The starting design was a 65-residue helical minibinder that lay with its first two helices against RecU, a Holliday junction resolvase from Bacillales.

Target sequence: MKKERKKSMTVTISESKRKGGKRLNPGKQFEKDFYASVSEKGYLFVYRLKDDNLGFANVKNPCDFILYKKPNIYLLELKSHKGKSIPFGAIQSYQIESLYRFSNIDGVKAGFVFNFRDMNETYFVEAVSVYHFYHERKRKSFSLNWVKENGNAISQELKRTRFKYDLGELLK

Starting binder sequence: SEQLRRILAAFREAAASGPSADVALYLELAEAVFGSVFDDEEGARLTDEDRENYEAFRRELIRRI

The two are predicted to dock like this:
């Protein structure tokens, strides 16, 4: 069983807020808020891949979300982390490899949505950039500065108690 | 379902307009995505037509390889 490192960080889980009688850790809350934001757009097709099919069919999900806005298909893996860096260990290497390969397809935009939770900053970084930085082996994490320089900001605004994310620049 | 039909159509459109060198990669991507969809409980409620549409797409990609 592969366990997300965020679940082993008890402090993150204890900070989760109840919603509809369920307790969500901050990483799952990010995914929920992101999904809600993209699902509000009538012009955007959104499909969330299921988490549980990995151990059954030897088929691994390449990412969390598929978006479609003609003419592009978007393959998005979401990573939310506390602090100013996201360690390489927080990302499954097969996702880096798969998204890199799929990004070679004309009309497919694959990459990572990095959410720096306590900085309230979110960026999309293309799979190609993530792949090359990961394989240069000069660092062990994706710093906020690197992500700013190599990605595109995704605007976020706090609405009462939840963030709303605007993917307009990514989906142009 | 309607969502499935729309994303399958999007994959077909992208594959049709892309270079032949990408066809094997489209097949791999389609199997990763739609294999998950057809294997879950929601997949069990899909019509025979939905399954045939996907399988027809797979056959088209295999033929082009």
């Amino acid at each position: 069983m592969k366990k997300e490192r965020k679940k082993s960080m008890t402090v993150t889980i204890s900070e989760s807020k109840r919603k509809g009688g369920k307790r969500l850790n901050p990483g799952k809350q990010f995914e929920k808020d992101f999904y809600a934001s993209v699902s509000e757009k009538g012009y955007l097709f959104v499909y969330r891949l299921k988490d549980d099919n990995l151990g059954f069919a030897n088929v691994k999900n390449p990412c969390d979300f598929i978006l479609y806005k003609k003419p592009n298909i978007y393959l998005l893996e979401l990573k939310s982390h506390k602090g100013k860096s996201i360690p390489f260990g927080a990302i499954q290497s097969y996702q880096i490899e798969s998204l890199y390969r799929f990004s070679n397809i004309d009309g497919v935009k694959a990459g990572f949505v990095f959410n720096f939770r306590d900085m309230n900053e979110t960026y999309f970084v293309e799979a190609v950039s993530v792949y090359h930085f990961y394989h240069e082996r000069k660092r062990k994490s994706f710093s906020l500065n690197w992500v700013k320089e190599n990605g595109n900001a995704i605007s976020q605004e706090l609405k009462r108690t939840r963030f709303k994310y605007d993917l307009g620049e990514l989906l142009k | 379902s309607e969502q499935l039909r729309r994303i399958l159509a999007a994959f077909r459109e992208a594959a049709a307009s892309g270079p032949s060198a990408d066809v094997a990669l489209y097949l791999e991507l389609a199997e990763a995505v739609f294999g998950s969809v057809f294997d879950d409980e929601e997949g069990a409620r899909l019509t025979d037509e939905d399954r045939e549409n996907y399988e027809a797409f797979r056959r088209e990609l295999i033929r082009r390889i």

On binder helix 1, Q3, I7, A10 and F11 covered a strand surface formed by target F45, I66, Y68 and I73, while E13 hydrogen-bonded to target Y68. On helix 2, L25, Y26 and L29 met a patch around target L75, F102 and I105, and V33 and V37 reached target I66 and Y47. Salt bridges joined binder E28 to target R101 and binder D40 to target K50. All structures and effects on binding described here were computed, and none has been checked by experiment.

The first design carried L25M, which was predicted to impair binding. In helix 2, L25 had rested against target R101, F102 and I105. With methionine, the binder could not be placed reliably, so there were no new contacts to compare. The compact, branched leucine may suit this patch better than a longer, flexible chain. L25 was retained.

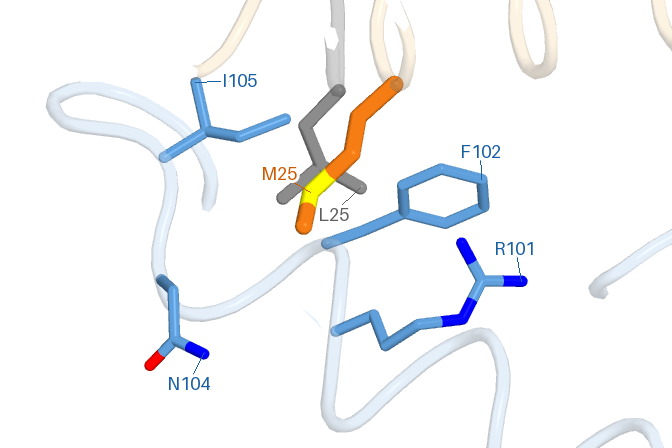
L25M beside target R101, F102, N104 and I105, with the old side chain in gray, the new one in orange and target residues in blue. Dashes in these pictures mark polar contacts in a single prediction; the description keeps to bonds found in a majority of the models.

A14V, in helix 1, was predicted to improve binding greatly. Alanine had made no consistent contact, whereas valine reached target I73 and G107, probably filling space left open by the smaller residue. Binder Q3 and I7 also gained contact with target Y47, and binder L29 with target I105, although Y26 lost its hydrogen bond to the target D106 backbone. This became the best design so far.

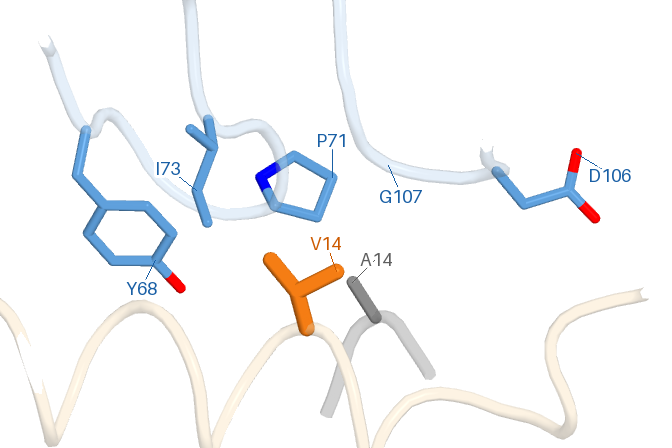
A14V with target Y68, P71, I73, D106 and G107.

With V14 in place, Y26R made the modelled interaction much weaker. Arginine still lay against target I105, as tyrosine had, but nearby binder L29 lost contact with target V108. One plausible cost was holding a charged group among nonpolar side chains, where little could replace the water it gave up. The edit was dropped.

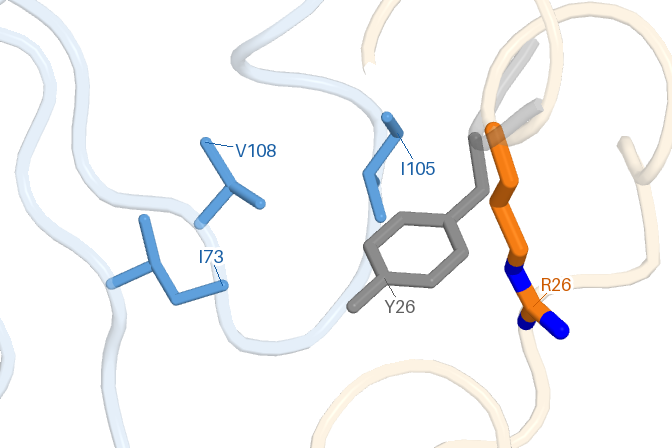
Y26R near target I73, I105 and V108.

E13D left predicted binding about the same as in the best design so far. Both acids at this helix 1 position hydrogen-bonded to target Y68 and packed against it, so the contact apparently tolerated a side chain shorter by one carbon. E13 stayed.

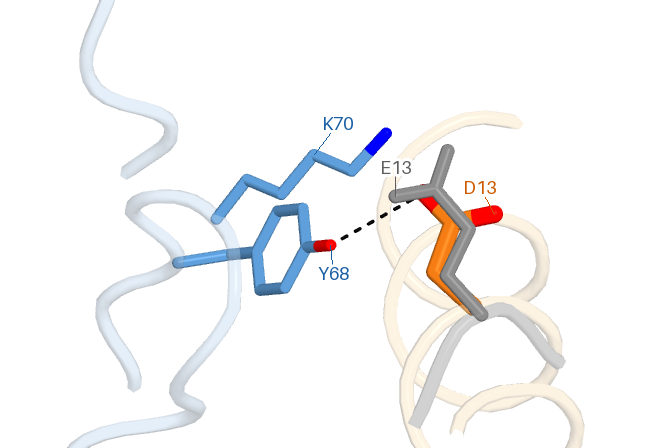
E13D alongside target Y68 and K70.

D39A, at the end of helix 2, was computed to be neutral. Aspartate had only grazed N53 and F56 in a target loop, and alanine only grazed N53. There seemed to be little interaction to lose by removing the carboxylate, and the edit was not carried forward.

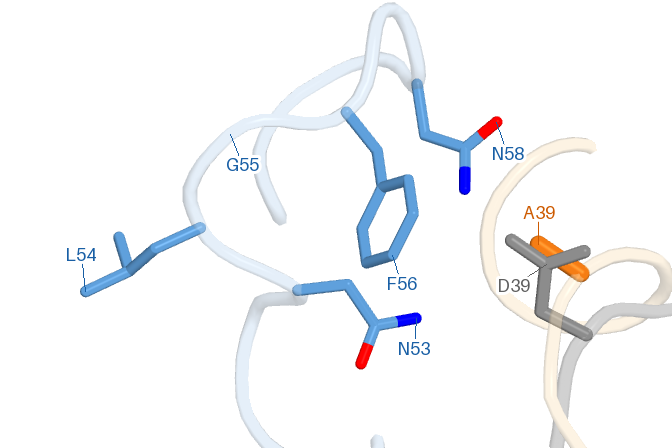
D39A and the target loop around N53, L54 and F56.

The next design combined R6W with V33M and was computed to be strongly unfavorable. Tryptophan kept the arginine's contact with target F45, while methionine touched target Y47 as well as the valine's partner, I66. Elsewhere, binder Q3 left target Y47, binder L29 left target V108, and binder S36 lost a hydrogen bond to target N61. Extra bulk may have disturbed the fit, but neither edit could be blamed individually. Both were discarded.

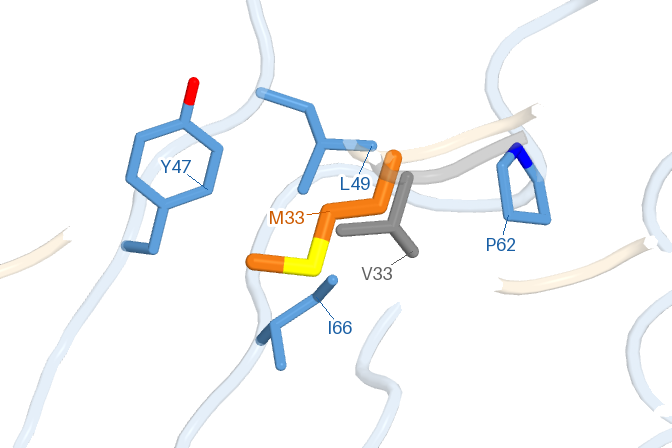
V33M among target Y47, L49, P62 and I66.

I7L was expected to help binding. Leucine met the same target residues as isoleucine, F45, Y47 and I66, and the contact changes lay farther away. Binder D39 gained target G55 and A57, binder E42 formed a salt bridge with target K50, and binder D40 lost a hydrogen bond to target Y47. Moving the side-chain branch outward may have let helix 1 settle differently, though the local contacts did not explain the gain. The best design so far now held A14V and I7L.

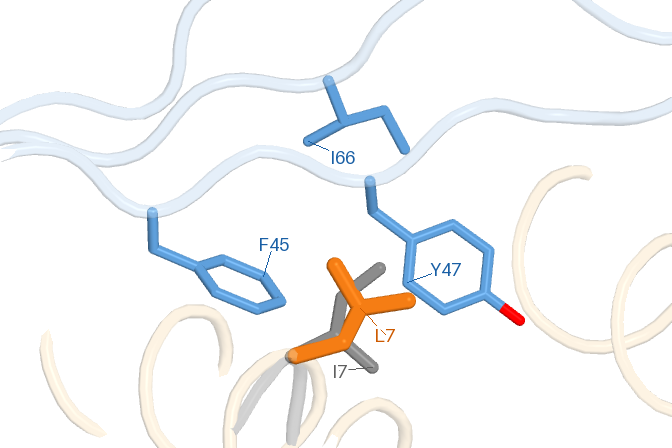
I7L against target F45, Y47 and I66.

Together, L7F and L29Y were predicted to impair binding severely. L7 had occupied the patch of target F45, Y47 and I66, and L29 had sat among target L75, F102, I105 and V108. No dependable arrangement of the complex emerged with the two rings in place. Crowding, or burial of the tyrosine hydroxyl, could have been responsible, but the share of each edit remained unknown. Both leucines were kept.

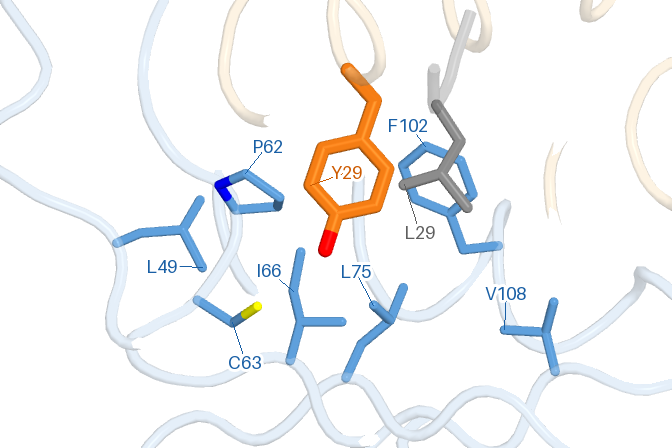
L29Y surrounded by target P62, I66, L75, F102 and V108.

D22H made no appreciable difference to the modelled interaction. Near the start of helix 2, aspartate and histidine alike only brushed target N104 and I105. Binder L29 lost contact with target I105 and binder D39 with target G55, without evident cost. D22 remained.

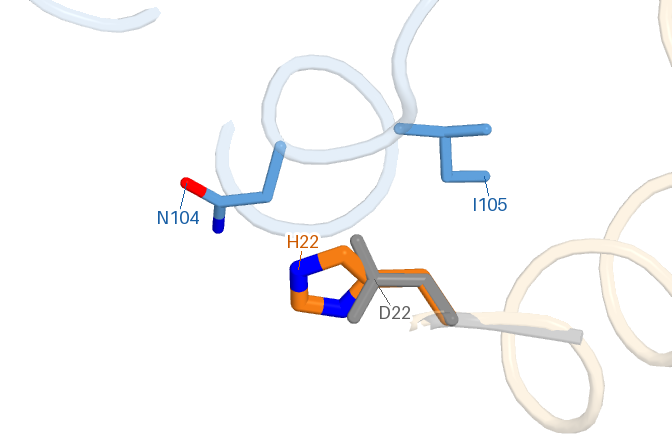
D22H next to target N104 and I105.

A design pairing Y26L with D40S was computed to be favorable. Tyrosine had touched target I105 and V108, and leucine kept only I105. In the binder loop, aspartate had skimmed target K50 and L54, while serine skimmed D52 and L54. Binder A10 gained contact with target I73 and binder P19 with target D106, although L29 lost target V108 and binder D22 came close to the similarly charged D106.

A smaller nonpolar residue at 26 may have let its neighbors approach the target, or removing an acid near target D52 may have eased repulsion. The two contributions could not be separated, and both edits joined the best design so far.

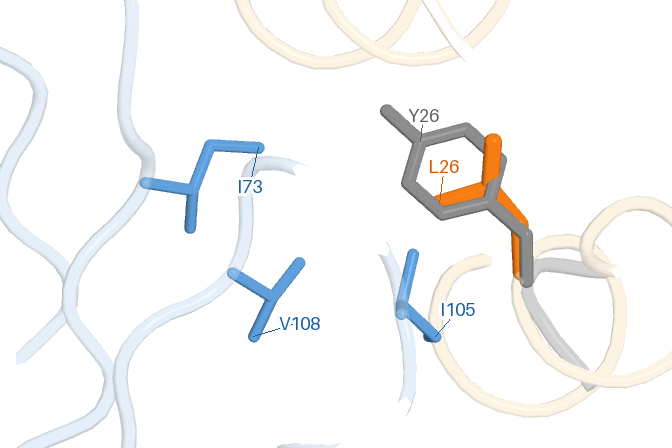
Y26L with target I73, I105 and V108.

On that background, S36A was expected neither to help nor to hurt. The helix 2 serine had hydrogen-bonded to target N61, whereas alanine made only glancing contact with target L49 and N61. Binder Q3 gained a hydrogen bond to the target V46 backbone, so the lost bond was perhaps offset, or worth little to begin with. S36 was retained.

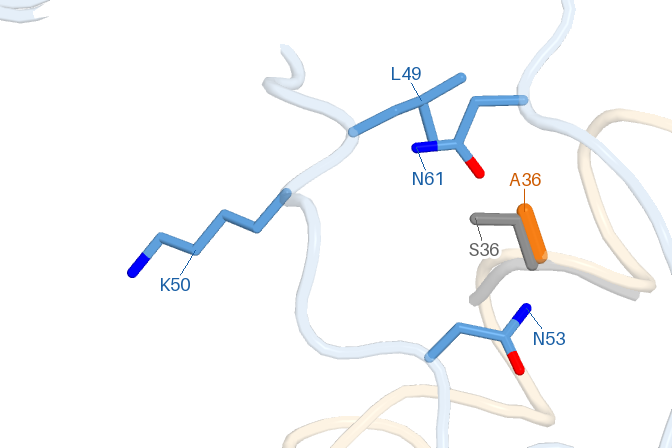
S36A near target L49, K50, N53 and N61.

D39V left predicted binding essentially unchanged. Aspartate had leaned on target L54, while valine formed a backbone-to-backbone hydrogen bond with it and packed against target F56 and V59. Binder E41 also gained contact with target D52. These additions brought no clear advantage, possibly because holding a loop in place has its own cost, and the edit was set aside.

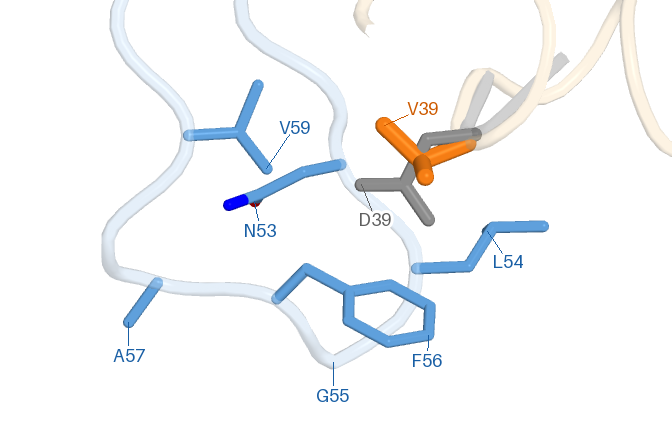
D39V beside target L54, G55, F56 and V59.

Q3M, near the start of helix 1, was computed to have little effect. Glutamine had contacted target Y47, and methionine spanned both F45 and Y47, but binder L7 lost its own contact with Y47. Packing on this aromatic pair seemed to have been merely redistributed, and Q3 stayed.

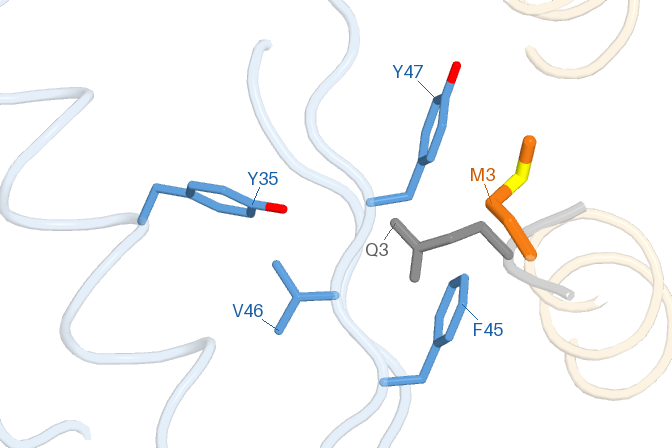
Q3M with target Y35, F45, V46 and Y47.

A32S and V33G, made together in helix 2, were expected to hurt binding badly. A32 had sat against target P62 and V33 against target I66. Their replacements hardly reached the target, serine near N61, P62 and F102, and glycine near Y47, L49 and P62. Binder P19 and D22 drew away from target D106, and binder L25 lost target F102. Reduced nonpolar packing and glycine's tendency to loosen helices were both plausible causes, though neither edit was tested alone. The pair was dropped.

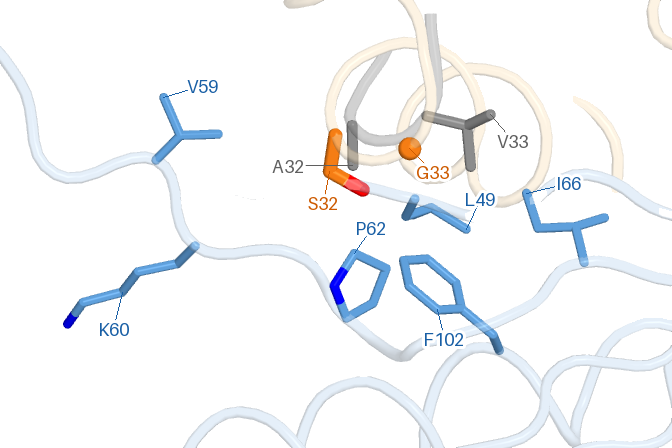
V33G and A32S opposite target L49, P62, I66 and F102.

With R6V, the modelled interaction was about as strong as in the best design so far. Valine lay against target F45 just as arginine had, suggesting that this contact did not need a positive charge. Binder Q3 gained contact with F45 and a hydrogen bond to the target V46 backbone, while E13 stopped packing against target Y68. R6 was kept.

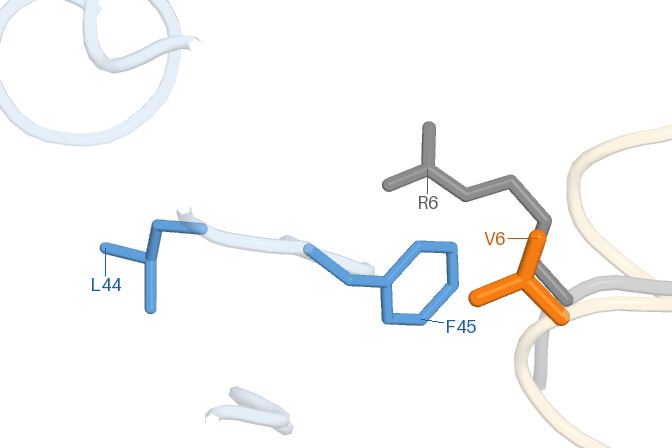
R6V beside target L44 and F45.

V14T was predicted to leave binding roughly as it was. Valine had packed against target I73 and G107, whereas threonine made only light contact with target Y68, I73, I105 and D106. Binder Q3 again picked up target F45 and the V46 backbone. Threonine shares valine's branched shape, so size may have mattered more here than a wholly nonpolar surface. V14 was carried forward.

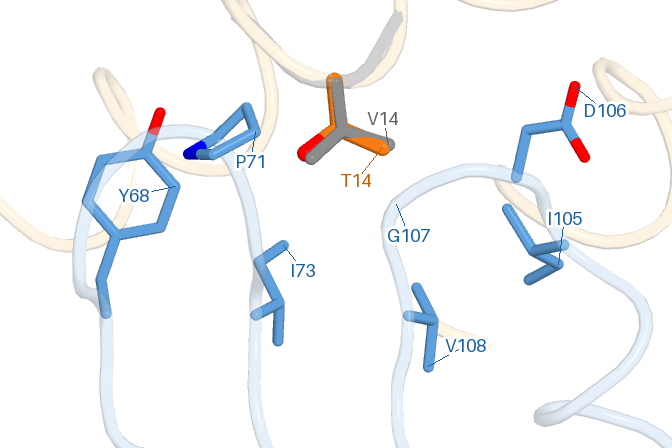
V14T among target Y68, I73, I105, D106 and G107.

Combining R6W with A10Y made the modelled interaction far weaker. Tyrosine kept the alanine's contacts with target Y68 and I73, added G107 and hydrogen-bonded to the D106 backbone, but the binder shifted on the target. Residue 6 left target F45 and scarcely met Y68. Binder L7 traded target Y47 and I66 for I73, and binder Q3 traded Y47 for F45. A large ring at 10 may have levered helix 1 out of position, although R6W, present in an earlier unfavorable pair, could also have been responsible. Neither edit was kept.

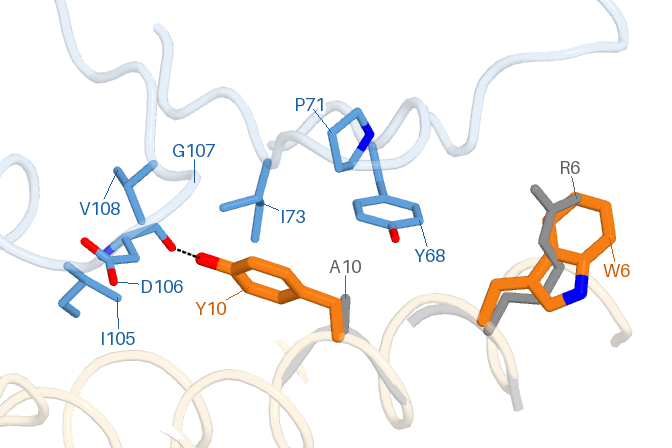
A10Y and R6W, with the old binder laid onto the new pose, near target Y68, I73, D106 and G107.

Q3R with I65L was computed to be neutral overall. Arginine preserved the glutamine's contact with target Y47, and at the binder's C-terminus neither isoleucine nor leucine engaged the target consistently. These edits were not adopted.

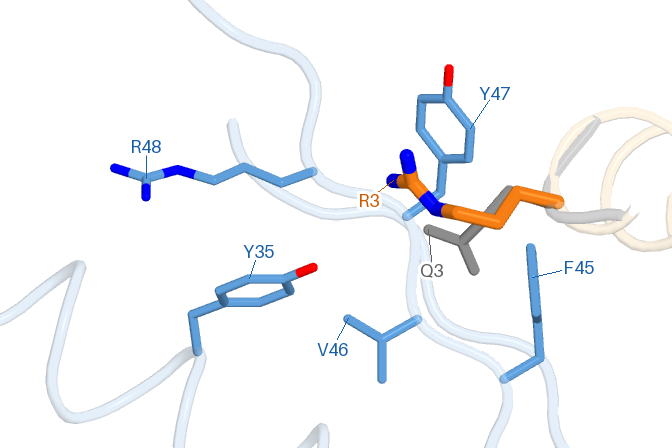
Q3R near target Y35, F45, V46, Y47 and R48.

The best design overall therefore carried A14V, I7L, Y26L and D40S. It was predicted to bind far better than the starting design, and its interface was modelled with confidence.

Final binder sequence: SEQLRRLLAAFREVAASGPSADVALLLELAEAVFGSVFDSEEGARLTDEDRENYEAFRRELIRRI

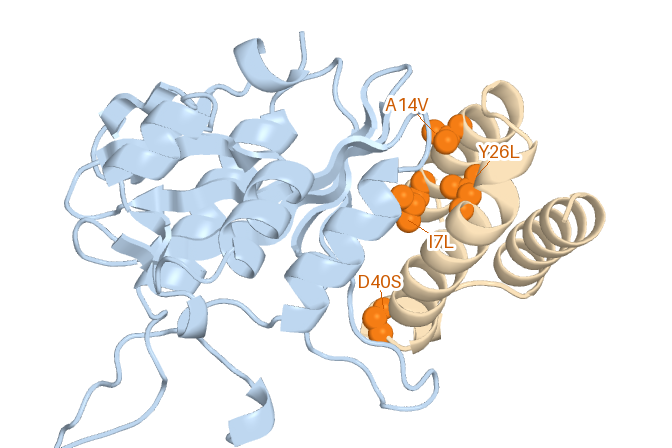
The whole final complex, with the target in pale blue, the binder in pale orange and the side chains that differ from the start as orange spheres.

Taken together, the predictions favored a binder that covered RecU's nonpolar surface with closely fitted side chains of modest size. On helix 1, that meant leucine at 7 against target F45, Y47 and I66, and a small branched residue, valine or threonine, at 14 beside target I73, with A10 and F11 packing between them. On helix 2, the favored set was leucine at 25, 26 and 29 around target F102 and I105, alanine at 32 against target P62, and valine at 33 against target I66. The preferences at 10, 29, 32 and 33, like those for leucine at 26 and serine at 40, rested on paired edits. Polar contacts bordered this core: either acid at 13 served target Y68, and binder E28, never varied, paired with target R101.

Binder positions 3, 22, 36 and 39 accepted other residues with little predicted change, as did position 6 with valine, and extra contacts at these sites brought no clear gain. The predictions disfavored methionine at 25, arginine at 26, the combinations that put bulkier residues at 6, 7, 10, 29 or 33, and the loss of nonpolar packing at 32 and 33.